Substitutions in a minibinder against a Lentzea WXG100 protein

The target is a WXG100 family type VII secretion target from Lentzea.

Target sequence: MSGNAFEVTTADLDALAKHIGDISDQIQGEARTVRGAAEQVQSTWAGDAAAAFQNLMNRMDEDVRKLNEALREIQAAIASTADVYQRNEEEQKQAVQGIAGRL

Starting binder sequence: SKELAKKAFKTLDEILDQIKDLESKADDAKKLVKKADDEEIKKKLEKPIDKFISSLFKLKKTRKELKDTIKEAAKQ

The two are predicted to dock like this:
Amino acid sequence: MSGNAFEVTTADLDALAKHIGDISDQIQGEARTVRGAAEQVQSTWAGDAAAAFQNLMNRMDEDVRKLNEALREIQAAIASTADVYQRNEEEQKQAVQGIAGRL
Amino acid sequence: SKELAKKAFKTLDEILDQIKDLESKADDAKKLVKKADDEEIKKKLEKPIDKFISSLFKLKKTRKELKDTIKEAAKQ
Repeated sequence: MSGNAFEVTTADLDALAKHIGDISDQIQGEARTVRGAAEQVQSTWAGDAAAAFQNLMNRMDEDVRKLNEALREIQAAIASTADVYQRNEEEQKQAVQGIAGRL
Repeated sequence: SKELAKKAFKTLDEILDQIKDLESKADDAKKLVKKADDEEIKKKLEKPIDKFISSLFKLKKTRKELKDTIKEAAKQ
């Protein structure tokens, strides 16, 4: 292990996992707001453009669900990676502290 | 590990493709709202759609930062 071990920390990975989670929650909320607004105009907006818009909203709902599934997968992978790095750092600290204590 | 990094890169590439598809659909939705030529429909839909697009852009940035961080970690 060299000085390059400081380039990635468990704190960095945890912060990214939290940030992705916050963005996922924001996207889900904003998708619900768009869907709500689309429903409010459904009774007053008619014609081919309105029908195309409603169809497009249905497709976006499905794609947001798929996106959120993928975001949860990467969030879990980040958390798993952080756990591995944390255990490796702790094992290295214990080995060094044990040697120094016996000197 | 390199195996975990390879799986993460595949998922991150899929996330980018999904973001691009959603951006395209949201842009098309804005065009349809403009075709309505109705101030009430524009007022109800333009701002929520713009916020959704802005959040996709933020996610795209965080996805890139994560990919770069994992790539750097894999060199160790």

Everything said here about structures and binding comes from computational prediction, with nothing measured.

The first variant combines L22Y in the binder's first helix with K44R in its second, and is far inferior by the score. Binder Leu22 lies against target Met60, Asp63, Val64 and Leu67, but the variant docks differently, with Tyr22 beside target Ile23 and Ile27. Binder residue 44 leaves target Val41 for Ser80 and Thr81. Neither substitution can be blamed alone, and the starting binder remains the parent sequence, the best so far.

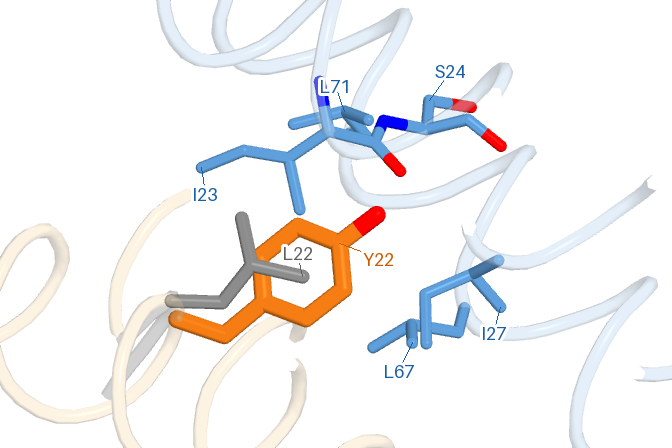
L22Y near target Ile23, Ser24 and Ile27, with the old binder overlaid on the new pose, the old side chain gray, the new one orange and target residues blue. These views use one predicted model apiece and draw its polar contacts as dashes; some don't hold up in repeat predictions, and the text doesn't count them.

L59I, in the second helix, is expected to reduce affinity. Binder Leu59 fits among target Ile23, Ile27, Leu67 and Leu71, whereas Ile59, in a shifted pose, meets Met60, Asp63, Val64 and Leu67. Isoleucine is as hydrophobic as leucine but branches nearer the backbone, so shape probably matters here.

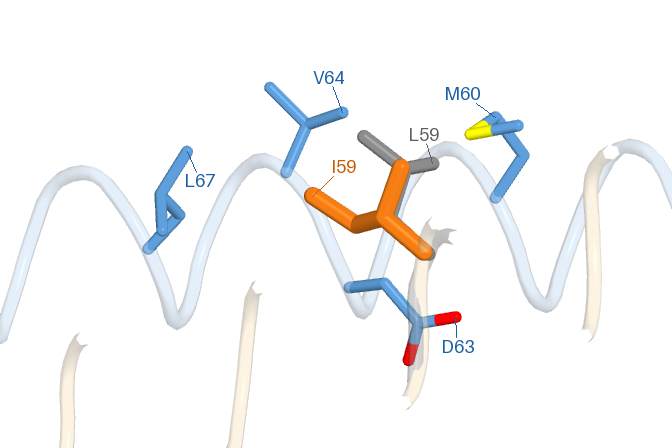
L59I with target Met60, Asp63, Val64 and Leu67, the old binder overlaid on the new pose.

Q18L, in the first helix, is superior by the score. Binder Gln18 rests on target Leu67, and leucine keeps that contact while adding Lys66. A nonpolar side chain plausibly suits Leu67 and the hydrocarbon stem of lysine better than an amide does. The gain comes even though binder Asp21 now approaches the similarly charged target Asp63. Q18L enters the parent sequence.

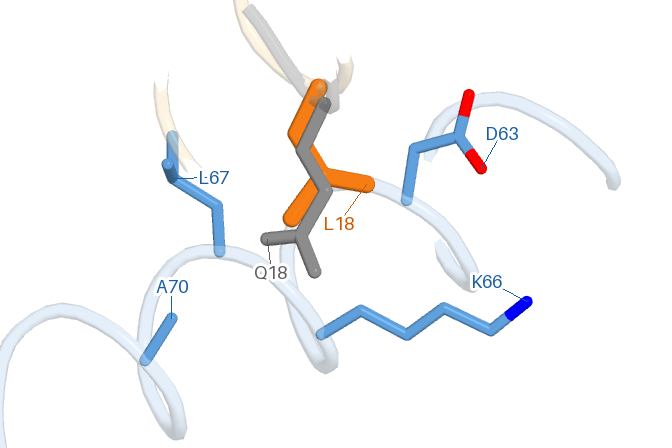
Q18L with target Asp63, Lys66, Leu67 and Ala70.

Pairing I41Y with K51R, both in the second helix, leaves the score about level. The binder docks differently: residue 41 trades target Val41 and Trp45 for Thr9, Leu13 and Thr81, and residue 51 leaves target Glu30 to form a salt bridge with Glu73. This says little about either substitution in the original pose, and the parent sequence stands.

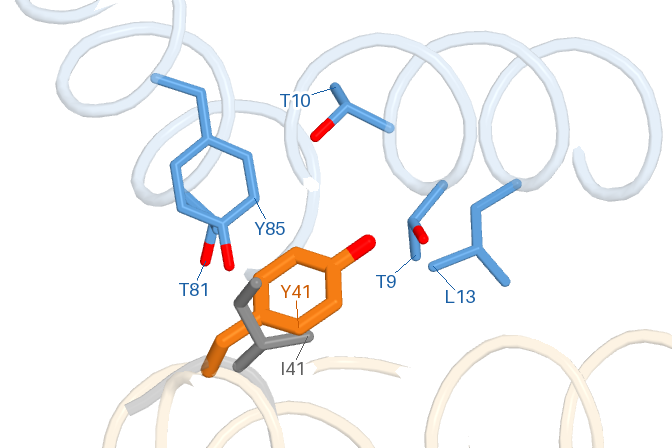
I41Y with target Thr9, Leu13 and Thr81, the old binder overlaid on the new pose.

A large drop in affinity is expected from I19M, in the first helix. Both side chains only graze target Leu67, yet the pose shifts and binder Ala73 loses target Val8. The contacts at position 19 do not explain so large an effect.

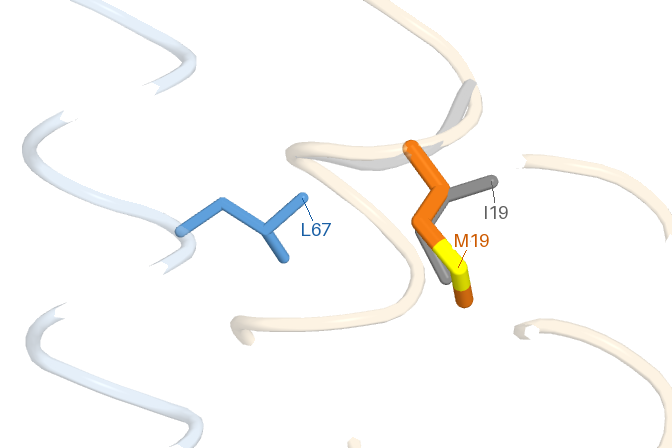
I19M beside target Leu67.

L22F is far inferior by the score. The ring touches the same target residues as leucine, but binder Phe52 loses target Val64 and binder Ser55 loses target Ile27. The extra bulk may hold the neighbouring helix away from the target.

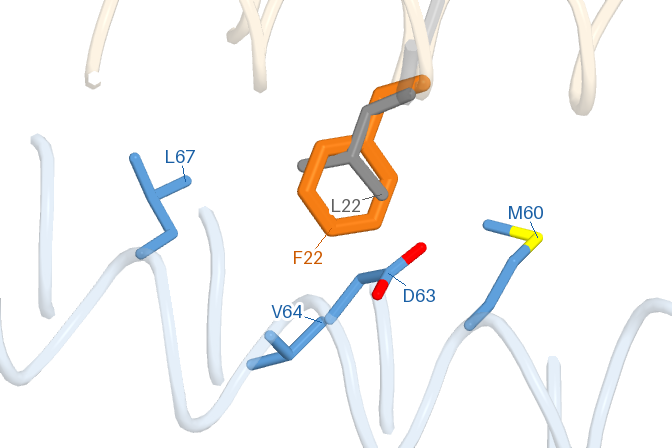
L22F with target Met60, Asp63, Val64 and Leu67.

With F52E, in the second helix, affinity is expected to fall sharply. Binder Phe52 spans target Ile27, Glu30, Ala31, Met60 and Val64, while Glu52 ends up by Leu67 and Ile74 in another pose. A carboxylate probably suits the original site poorly, since the site is largely nonpolar and already holds an acidic residue.

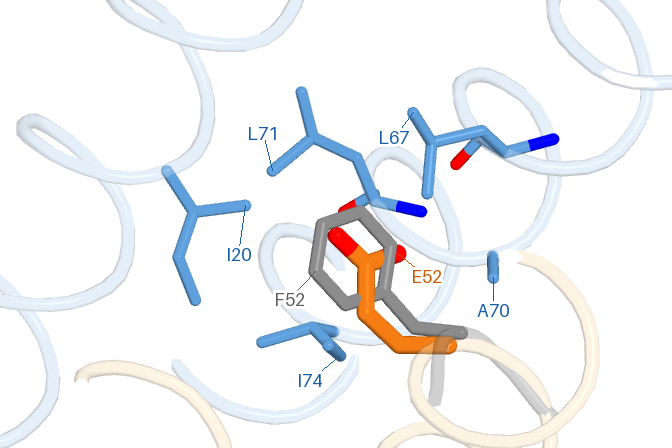
F52E with target Leu67, Ala70, Leu71 and Ile74, the old binder overlaid on the new pose.

The variant carrying L32V in the first helix and L56A in the second is far inferior by the score. Binder Val32 keeps target Ala49 and Phe53 but exchanges Ala52 for Trp45, which binder Val33 no longer touches. Binder residue 56, already marginal at the interface, loses its light contact with target Leu67. Both substitutions remove hydrophobic volume, and their effects cannot be separated.

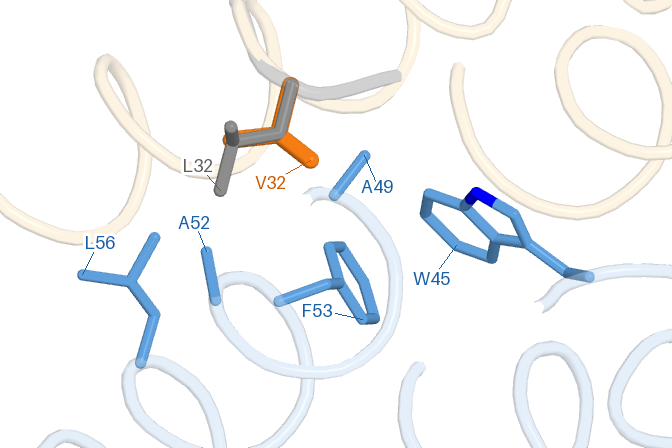
L32V with target Trp45, Ala49, Ala52 and Phe53.

F52A is expected to reduce affinity greatly. The binder again docks elsewhere, with Ala52 only brushing target Leu67, Ala70, Leu71 and Ile74. Alanine brings no charge, so losing the large ring is the likely problem shared with F52E.

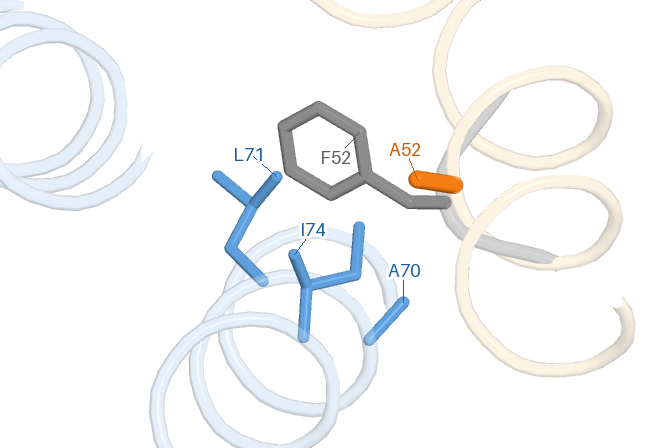
F52A near target Ala70, Leu71 and Ile74, the old binder overlaid on the new pose.

By the score, V33N in the first helix is inferior. Binder Val33 sits against target Trp45 and Phe53, whereas asparagine finds no lasting partner and the pose changes. A polar amide seems a poor replacement for valine against these aromatic rings.

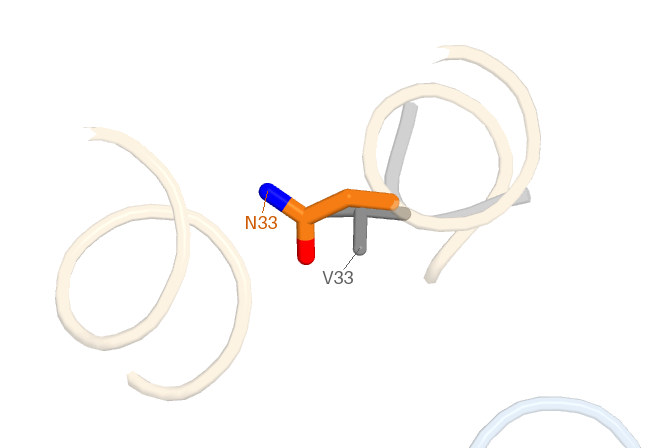
V33N, with the old binder overlaid on the new pose and no target residue near enough to draw.

A29L, a turn earlier in that helix, is expected to lower affinity. Binder Ala29 touches target Phe53, and leucine reaches further to Leu56 and Met60. However, binder Val33 loses target Trp45 and binder Thr62 loses target Ile23. The larger side chain may gain its contacts at the expense of the overall fit.

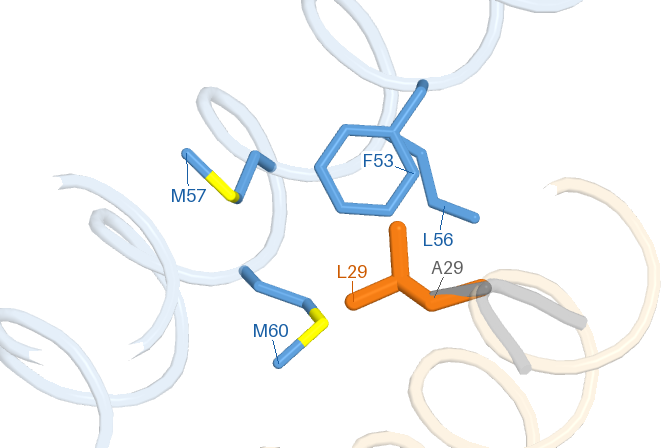
A29L with target Phe53, Leu56, Met57 and Met60.

L22Y together with E72D, in the second helix, is far inferior by the score. Binder Tyr22 stays near leucine's site but loses target Met60, and the shorter Asp72 gives up glutamate's contact with target Phe6. As with L22F, binder Phe52 and Ser55 part from target Val64 and Ile27, respectively. This points to crowding by the ring, though E72D may contribute.

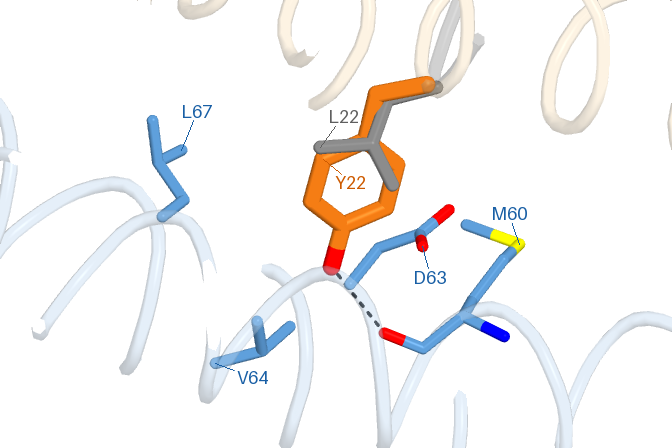
L22Y with target Met60, Asp63, Val64 and Leu67.

V33L is expected to reduce affinity. Binder Leu33 retains target Trp45 but loses Phe53. Taken with V33N, this suggests that the site needs valine's compact shape as well as its nonpolar character.

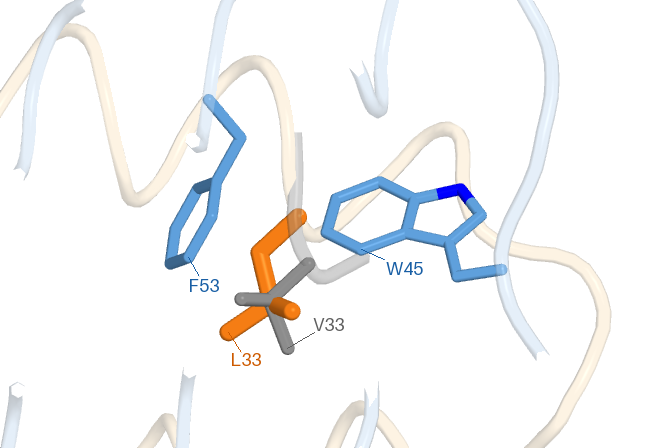
V33L with target Trp45 and Phe53.

K7R with T11I, both in the first helix, is expected to enhance affinity. Binder Lys7 has no stable target contact, and arginine just reaches target Ala77. Binder Ile11 keeps threonine's contacts with target Ala70 and Ile74 and adds Glu73. Replacing a hydroxyl with hydrocarbon plausibly suits this mostly nonpolar patch, but neither substitution is tested alone. Both join the parent sequence.

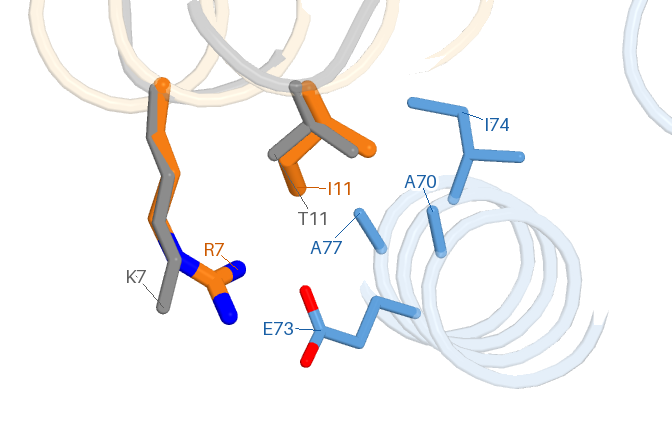
T11I and K7R with target Ala70, Glu73, Ile74 and Ala77.

L45F, in the second helix, is inferior by the score. Binder Leu45 nestles among target Ala37, Val41, Trp45 and Phe53, and phenylalanine gains Ala38 but loses Trp45. The pose shifts, separating binder Leu22 from target Met60 and binder Pro48 from target Val34. The ring is probably too bulky for this site.

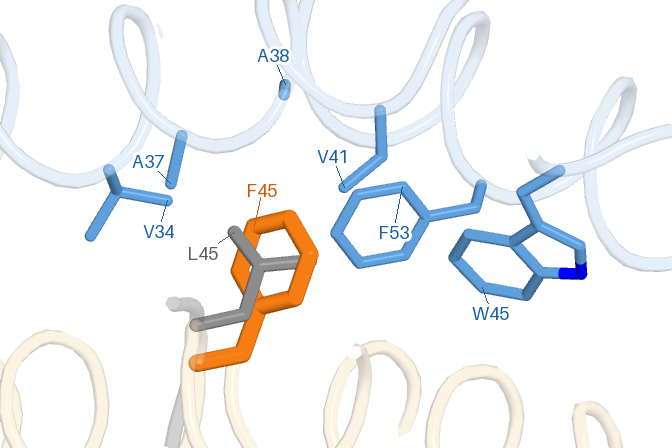
L45F with target Ala37, Ala38, Val41, Trp45 and Phe53.

Combining I41L and S55D in the second helix is expected to reduce affinity substantially. Binder Leu41 keeps isoleucine's partners, target Val41 and Trp45, although binder Lys44 loses its hydrogen bond to target Gln40. Binder Ser55 hydrogen-bonds to target Glu30 and touches Ile27, whereas aspartate loses both interactions and puts a negative charge beside Glu30. Repulsion is a likely cause, though S55D is not isolated.

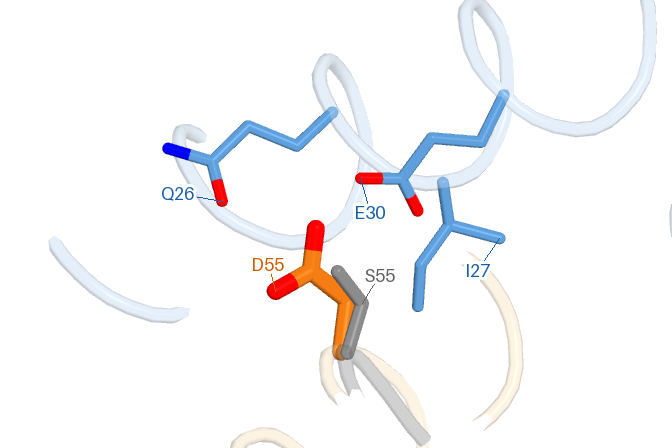
S55D with target Gln26, Ile27 and Glu30.

L4Y with L32S, both in the first helix, is far inferior by the score. The pose shifts, and binder residue 4 moves from the fringe of target Thr81 onto Gln40 and Val41. Binder Ser32 loses leucine's contacts with target Ala49, Ala52 and Phe53 and only skims Thr9. Losing that hydrophobic cover could explain the result, but the tyrosine may also play a part.

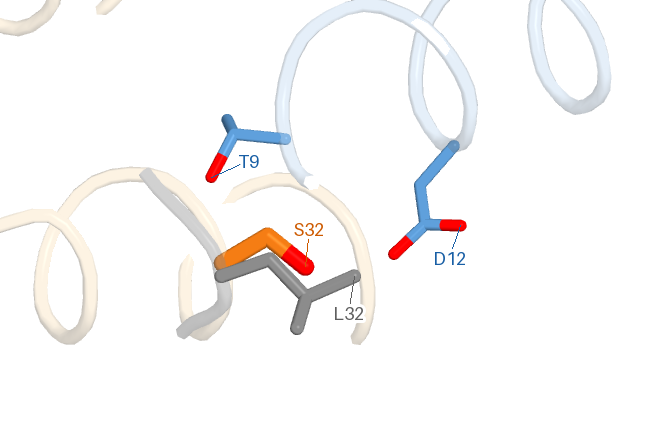
L32S near target Thr9 and Asp12, the old binder overlaid on the new pose.

The best design overall carries K7R, T11I and Q18L. It is far superior to the starting binder by the score, and its interface is predicted with confidence.

Final binder sequence: SKELAKRAFKILDEILDLIKDLESKADDAKKLVKKADDEEIKKKLEKPIDKFISSLFKLKKTRKELKDTIKEAAKQ

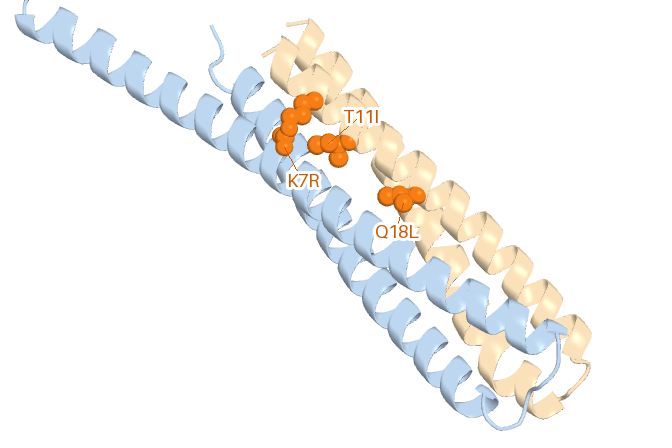
The final complex, with the target pale blue, the binder pale orange and the side chains that differ from the start as orange spheres.

For this target, the predictions favor a long hydrophobic face spread over both binder helices. In the first helix, that means Ile11 and Ile15 against target Ala70 and Ile74, Leu18 and Leu22 around target Leu67, and a small Ala29, Leu32 and a compact Val33 around target Phe53. In the second, it means Leu45 by target Trp45, the large ring of Phe52 between target Ile27 and Met60, and Leu59 by target Ile23 and Leu71. The favored design also keeps a salt bridge from binder Lys25 to target Asp63 and a hydrogen bond from binder Ser55 to target Glu30.

The predicted gains come from variants that replace a polar residue at position 11 (alongside K7R) or 18 with an aliphatic one. The predictions disfavor aromatic rings at binder positions 22 and 45, leucine at 29, replacement of Val33 or Phe52, isoleucine at 59 and methionine at 19. With less certainty, because the substitutions come in pairs, they also argue against shrinking Leu32 or placing an acidic side chain at 55.